# Shaping a minibinder for an unannotated Actinomycetota protein

The target is an unannotated protein from Actinomycetota, possibly a single domain of it.

Target sequence: MTVIGIDRDQSAIDRATNRLSPYADRLKTAHYTFDRIGDVVQSFGYQEITGALFDLGVSSMQLDESDRGFSYSHEAPLDMRMDASQGLTAAEIVNTYEPGQLVRILRTYGEEKFATRIVESIVKARNKAPLNSTTELAALVKEAIPAATRRTGGNPAKRTFQALRIETNDELGAVSRALPIAMQLLSVGARLVVMSFQSLEDRIVKELFVASTTSGTPRNLPFELPEFAAKFSLVVKGSETPTEEELIENSRSASVRLRAVEKVAA

Starting binder: SFFIAIFNPPGGPFPLAFFFSSGSSLSSSDKKKIEEIIEKFVEALEEVEDDDTPDEKLDKILDKLGIFFGKKTLKIIKKILLR

Co-folded model of the target and the binder:
């Protein structure tokens, strides 16, 4: 039996290779993007996988729970990239994105109810001079939020910085691309399980599983058409059973939500 | 980034895939956690027998990963995947 590690980050692959060198005949690594998973599996002489487990909690939990030491009280470059070799900086996002895109990011990823007011302040400021520092952005966000609501939580800029971190690092987009690929690789009768640790992750998984388990047969027909039949079925009915509800209710101590599908047709 | 672990059993029918979501770059704590996950997969390889069934192999793998899931979550994952 061989473990095959696939990661986009070459440094993670290099560390795994060095640490596990005594097991080199049982460990193989590949430097690929998520959309190449099928090519990697095929390169080992397989067309399908017999099961999959997605653990989404390795680093996305750290963005929500641990606050990776990102400080709004100390001046720093407005970057937020976890991989400085790729992608847009947070400065590039706030200075170049259309106002509507910024509002969408703040609402969707930050869950920010004052997104429009914050974006108006950002756009007004960036028209005078580019925004380049964390403390500058934090001050704009604080002033845009009504004074009566500023005391309801920690730092008022937290949701804005979370939203920018998610966008800069494409953390939710990576999940959205990887899940369909892994589901297509399943053999018929094989199952895929997802462990989510935050509501934004779980929403993506839920929407995909609903779409993949819903028939495309025209509703005016009294029977299922095979060409429109759903290729997947829910193993866990939307985590709505008392047992799955107990898992949902474990948000503070275990923080895990499980969803699963079975492939029922090729 | 995703860390993907694929078990390619010798003479087995098809691989099992495990996907672990990580950010674009890993903190020192994240890298240590990824390394611990890989170590548990390798430990599972020491316990898997060539004549074990696919389900027996998966059961041994999941037992080693149970430290990262918790006992309750592990029981549910086994119920789903070992059916």

Every structure and outcome here comes from computer prediction, and no binding was measured.

## 1. What do Pro9 to Ala and Arg83 to Glu do to the binder?

Pro9's backbone hydrogen-bonds to the target's Tyr46, while Arg83 lies against the target's Arg191 and forms a salt bridge with its Glu262.

This candidate is a far poorer predicted binder than the starting design, which remains the baseline. It has no reliable placement on the target. Putting an acid beside Glu262 may contribute, though the two substitutions cannot be separated.

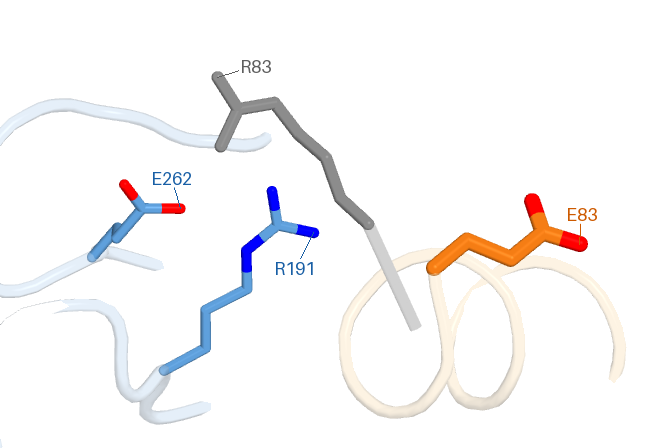
Arg83 to Glu near Arg191 and Glu262, with the old side chain gray, the new one orange and target residues blue. Dashes in these pictures mark polar contacts in a single prediction; only those that persist from model to model count as bonds in the text.

## 2. How about Gly12 to Ile, Glu35 to Ile and Ile77 to Met?

Gly12 has no lasting target contact. Glu35 pairs with the target's Arg15 and touches its Arg19, and Ile77 rests on its Met195.

The result is a much poorer predicted binder, with no trustworthy pose. Isoleucine may restrict the glycine's loop, but any of the substitutions could be responsible.

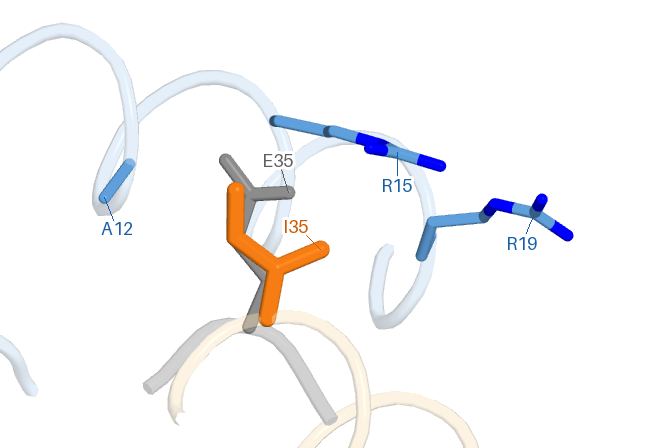
Glu35 to Ile near the target's Ala12, Arg15 and Arg19.

## 3. What follows from Ala17 to Pro, Glu46 to Gln and Phe69 to Ile?

Ala17, in the binder's second strand, makes backbone hydrogen bonds with the target's Gly51 and Leu53. Glu46 only grazes the target, while Phe69 covers its Leu53 and Met195.

This is a poorer predicted binder, and its position is uncertain. Proline lacks the backbone NH used in strand pairing, making it a plausible cause.

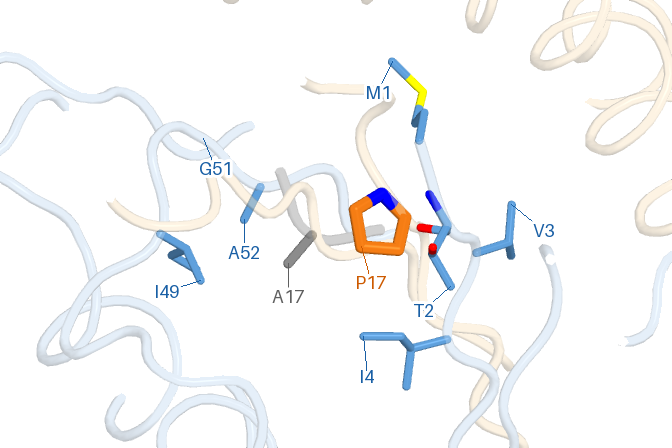
Ala17 to Pro, overlaid on the earlier pose, near the target's Ile49, Gly51 and Ala52.

## 4. What about Ile6 to Trp, Phe20 to Lys and Glu46 to Trp?

Ile6 and Glu46 just brush the target, whereas Phe20 lies against its Asp55 and Val58.

A far poorer predicted binder emerges, without a settled pose. Losing the aromatic ring could loosen packing, or the bulky tryptophans may not fit.

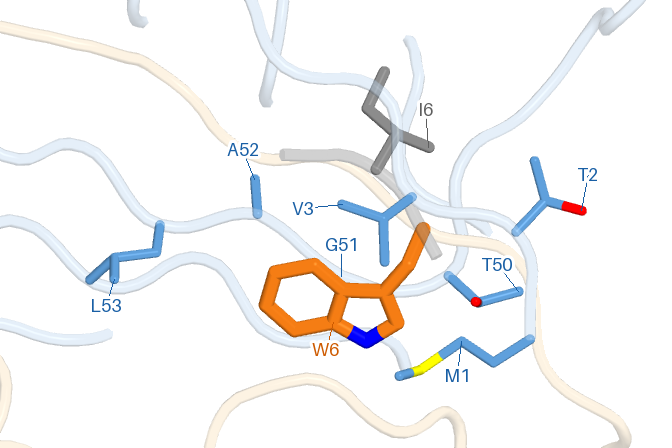
Ile6 to Trp near the target's Met1, Thr2 and Val3.

## 5. Where do Pro9 to Phe, Leu26 to Ile and Lys33 to Phe lead?

Pro9 has its backbone bond to the target's Tyr46. Leu26 skims the target's Asp9 and Ala12, and Lys33 its Gly57 and Val58.

The candidate is a much poorer predicted binder and cannot be placed with confidence. These sparse contacts do not explain why.

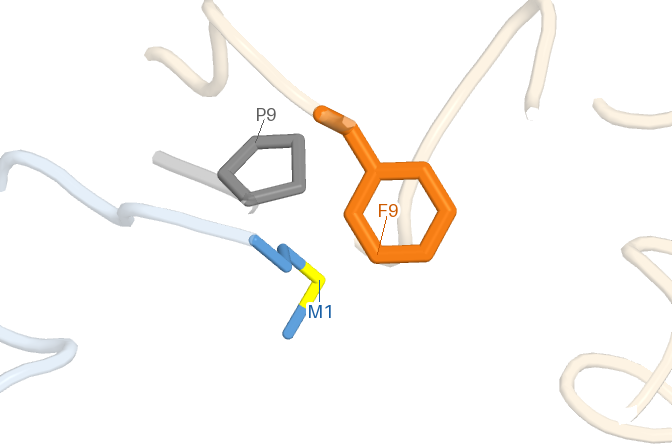
Pro9 to Phe near the target's Met1.

## 6. What comes of Ile6 to Leu, Ser21 to Met and Ile76 to Lys?

Ile6 lightly touches the target's Thr2 and Val3. Ser21 bonds through its backbone to the target's Asp55, Val58 and Ser59 and contacts its Leu56. Ile76 leans on the target's Leu247 and Leu258.

Together they give a better predicted binder, which becomes the baseline. On the target, Leu6 now meets Val40, Met21 reaches Val175, and Lys76 forms a salt bridge with Glu246 while still touching Leu258. Added hydrophobic contact and matched charges probably both help.

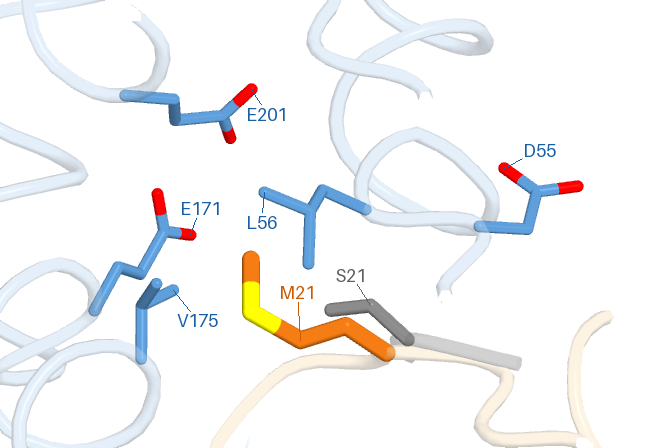
Ser21 to Met near the target's Asp55, Leu56 and Val175.

## 7. How do Phe14 to Asn and Leu16 to Phe fare?

Phe14, in a loop, contacts the target's Tyr46 and Thr50. Leu16, in the adjoining strand, also touches that Thr50.

This pair makes a better predicted binder and is carried forward. Asn14 sits against the target's Glu48, and Phe16 spreads over its Gly51, Ala52 and Leu53. The broad ring likely suits that nonpolar stretch, although neither substitution appears alone.

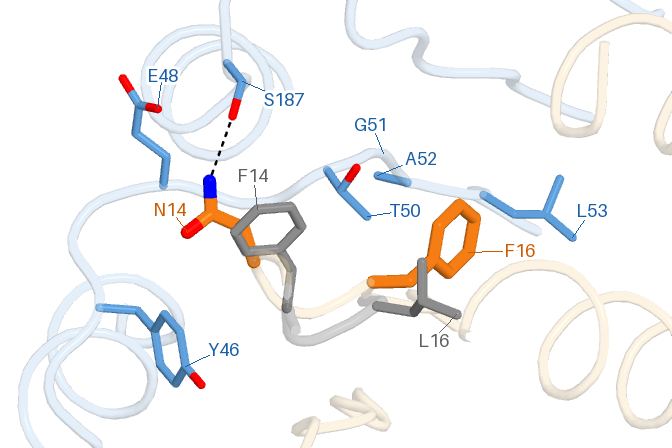
Phe14 to Asn and Leu16 to Phe near the target's Glu48, Thr50 and Leu53.

## 8. What happens with Phe2 to Pro, Pro9 to Phe and Phe19 to Val?

Phe2 touches the target's Ile6, and Pro9 now has no regular partner. Phe19 nestles among the target's Ile37, Ala52, Phe54 and Ala182.

The candidate is a comparable predicted binder, so the baseline stands. Pro2 and Val19 both meet the target's Phe34, and Phe9 grazes its Met1. Val19 retains the backbone bonds to the target's Leu53 and Asp55, which may explain why a smaller side chain is tolerated.

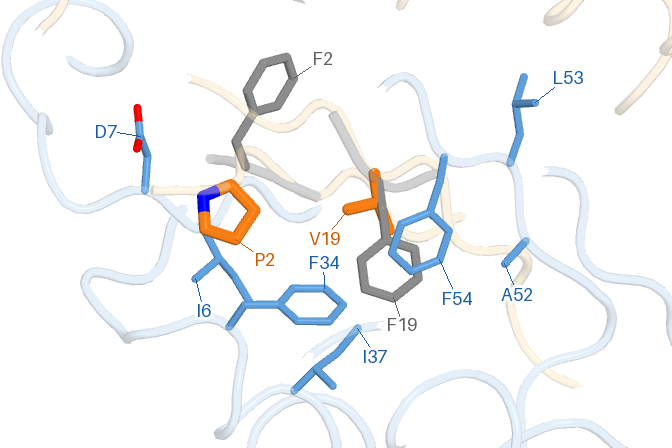
Phe19 to Val and Phe2 to Pro near the target's Phe34, Ile37 and Phe54.

## 9. And Pro9 to Phe with Gly23 to Ser and Ile38 to Glu?

Pro9 is unengaged, Gly23 brushes the target's Ser59 and Asn169, and Ile38 rests on its Ala16 and Leu20.

This predicted binder is about as good as the baseline, which stays. On the target, Phe9 contacts Met1, Ser23 hydrogen-bonds to Glu201, and Glu38 pairs with Arg19. Contacts lost at binder positions 22, 24 and 25 may offset these gains.

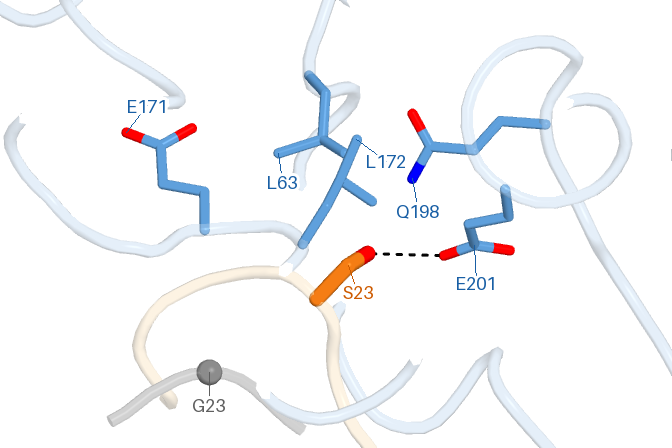
Gly23 to Ser, with the old binder overlaid on the new pose, near the target's Leu63 and Glu201.

## 10. What if Gly23 to Ser comes with Lys33 to Tyr and Thr73 to Ile?

Gly23 makes only glancing contact. Lys33 hydrogen-bonds to the backbone of the target's Val58, near its like-charged Arg252, and Thr73 touches its Leu258.

The combination is a poorer predicted binder. Tyr33 hydrogen-bonds to the target's Arg252 and Ile73 meets its Val256, but the binder shifts, and Met21 and Ser22 lose contacts with the target's Val58. Weakening this strand's hold may outweigh relieving the charge repulsion.

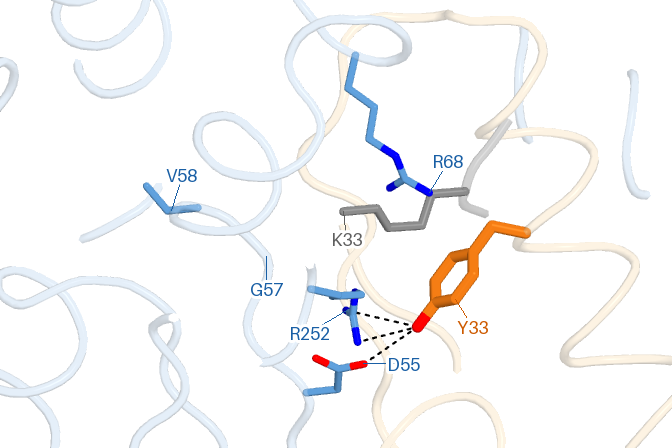
Lys33 to Tyr near the target's Val58 and Arg252.

## 11. What is the effect of Met21 to Ile, Leu45 to Tyr and Lys71 to Tyr?

Met21 sits among the target's Phe54, Leu56, Ala174 and Val175. Leu45's backbone bonds to the target's Arg26, while Lys71 has no consistent partner.

Here we get a far poorer predicted binder with no dependable pose. Branched isoleucine may fit badly where flexible methionine reaches in, though the tyrosines could also matter.

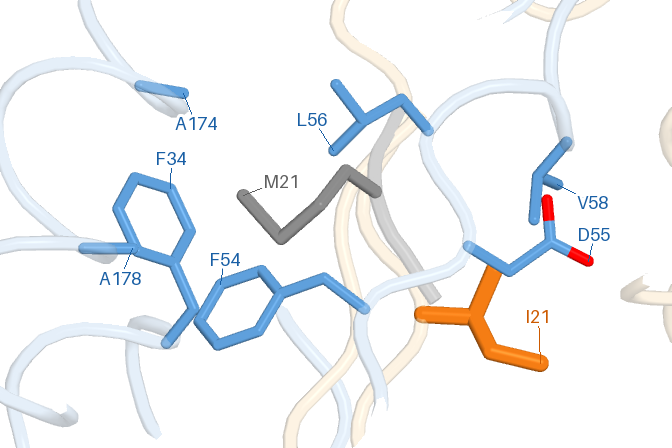
Met21 to Ile, overlaid on the earlier pose, near the target's Phe54, Leu56 and Ala174.

## 12. How does the binder respond to Ser24 to Phe, Lys31 to Arg and Phe41 to Pro?

Ser24 hydrogen-bonds to the target's Asn169, and Lys31 bonds to its Asp9 and Ser11. Phe41, in the first helix, makes no persistent target contact.

It becomes a much poorer predicted binder, and its placement is unresolved. Proline could disrupt the helix, and phenylalanine cannot replace serine's side-chain hydrogen bond.

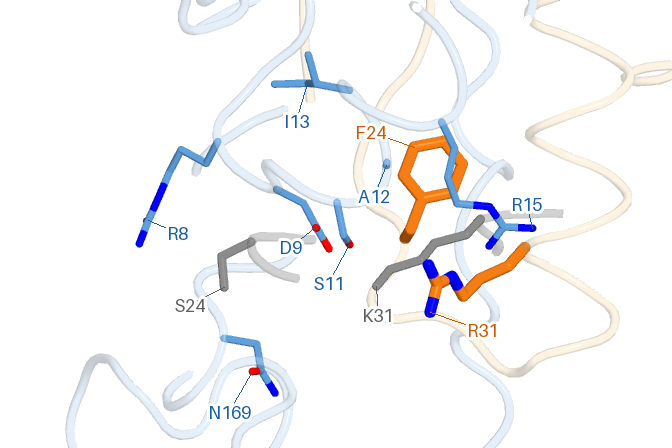
Ser24 to Phe and Lys31 to Arg, overlaid on the earlier pose, near the target's Asp9, Ser11 and Asn169.

## 13. What do Pro10 to Asn, Glu35 to Lys and Ile38 to Glu bring?

Pro10 has no stable target contact. Glu35 pairs with the target's Arg15, and Ile38 lies on its Ala16 and Leu20.

This candidate is a better predicted binder and takes over as baseline. Asn10 stays unengaged, Lys35 grazes the target's Thr17, and Glu38 keeps isoleucine's neighbors. The pose shifts, with the binder's Phe2 and Ile4 gaining backbone bonds to the target's Tyr32 and Ala30. That strand pairing may explain the gain, but the substitutions' own contacts do not show how it arises.

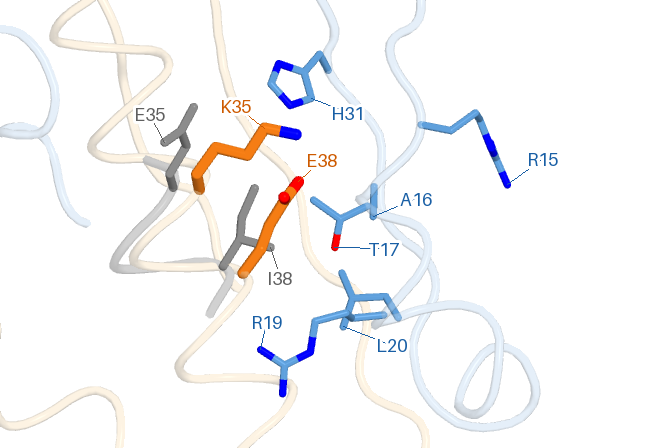
Ile38 to Glu and Glu35 to Lys near the target's Arg15, Ala16, Thr17 and Leu20.

## 14. Where do Ala5 to Gly, Phe19 to Leu and Thr73 to Leu take the design?

Ala5 skims the target's Leu27, Lys28 and Thr29. Phe19 contacts the target's Ile37, Ala52 and Phe54, while Thr73 hydrogen-bonds to its Glu246 and touches its Leu258.

The outcome is a far poorer predicted binder that lacks a convincing pose. Since valine was tolerated at position 19 in an earlier pose, a glycine-loosened strand or the loss of threonine's hydroxyl may matter more.

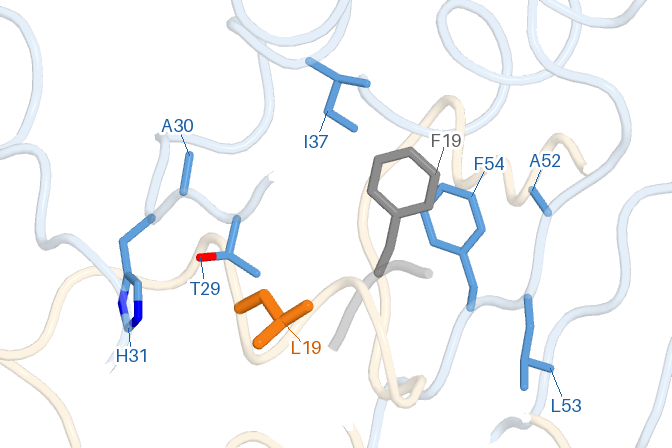
Phe19 to Leu, overlaid on the earlier pose, near the target's Ile37, Ala52 and Phe54.

## What does this target want from a binder?

Candidate 13, which also carries the substitutions from candidates 6 and 7, is the best design. It is a far better predicted binder than the start, with a confidently modelled interface.

Final binder: SFFIALFNPNGGPNPFAFFFMSGSSLSSSDKKKIKEIEEKFVEALEEVEDDDTPDEKLDKILDKLGIFFGKKTLKKIKKILLR

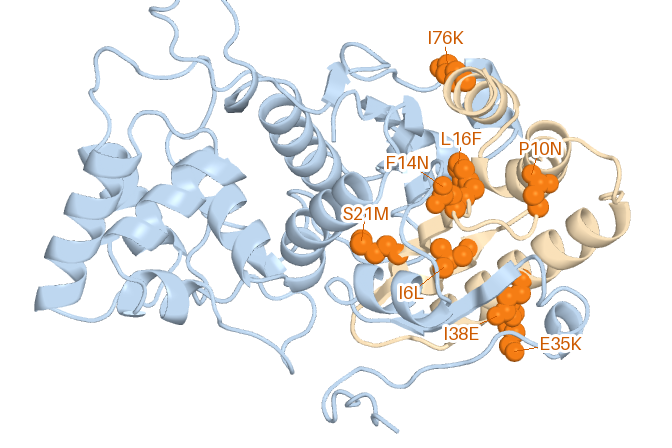
The final complex, with the target pale blue, the binder pale orange and side chains that differ from the start as orange spheres.

The predictions favor two binder strands that pair with the target's backbone: positions 2 to 8 along target residues 26 to 32, and positions 15 to 21 along target residues 50 to 59. Their side chains are largely hydrophobic, with Leu6 against the target's Val41 and Phe44, Phe16 over its Leu53, Phe19 by its Ile37 and Phe54, and Met21 reaching its Val175.

Farther along, the binder's nonpolar Phe69, Ile77, Ile80 and Leu81 cover the patch around the target's Val193 and Met195. Polar partners complete the interface: the binder's Lys72, Thr73, Lys76 and Arg83 meet the target's Glu245, Glu246, Glu240 and Glu262, respectively, and the binder's Glu39 meets the target's Arg19.

The predictions argue against proline at 17 or 41, glycine at 5, isoleucine at 21, nonpolar replacements for Thr73 and an acid at 83. Each appears only alongside other substitutions, so these cautions remain inferences.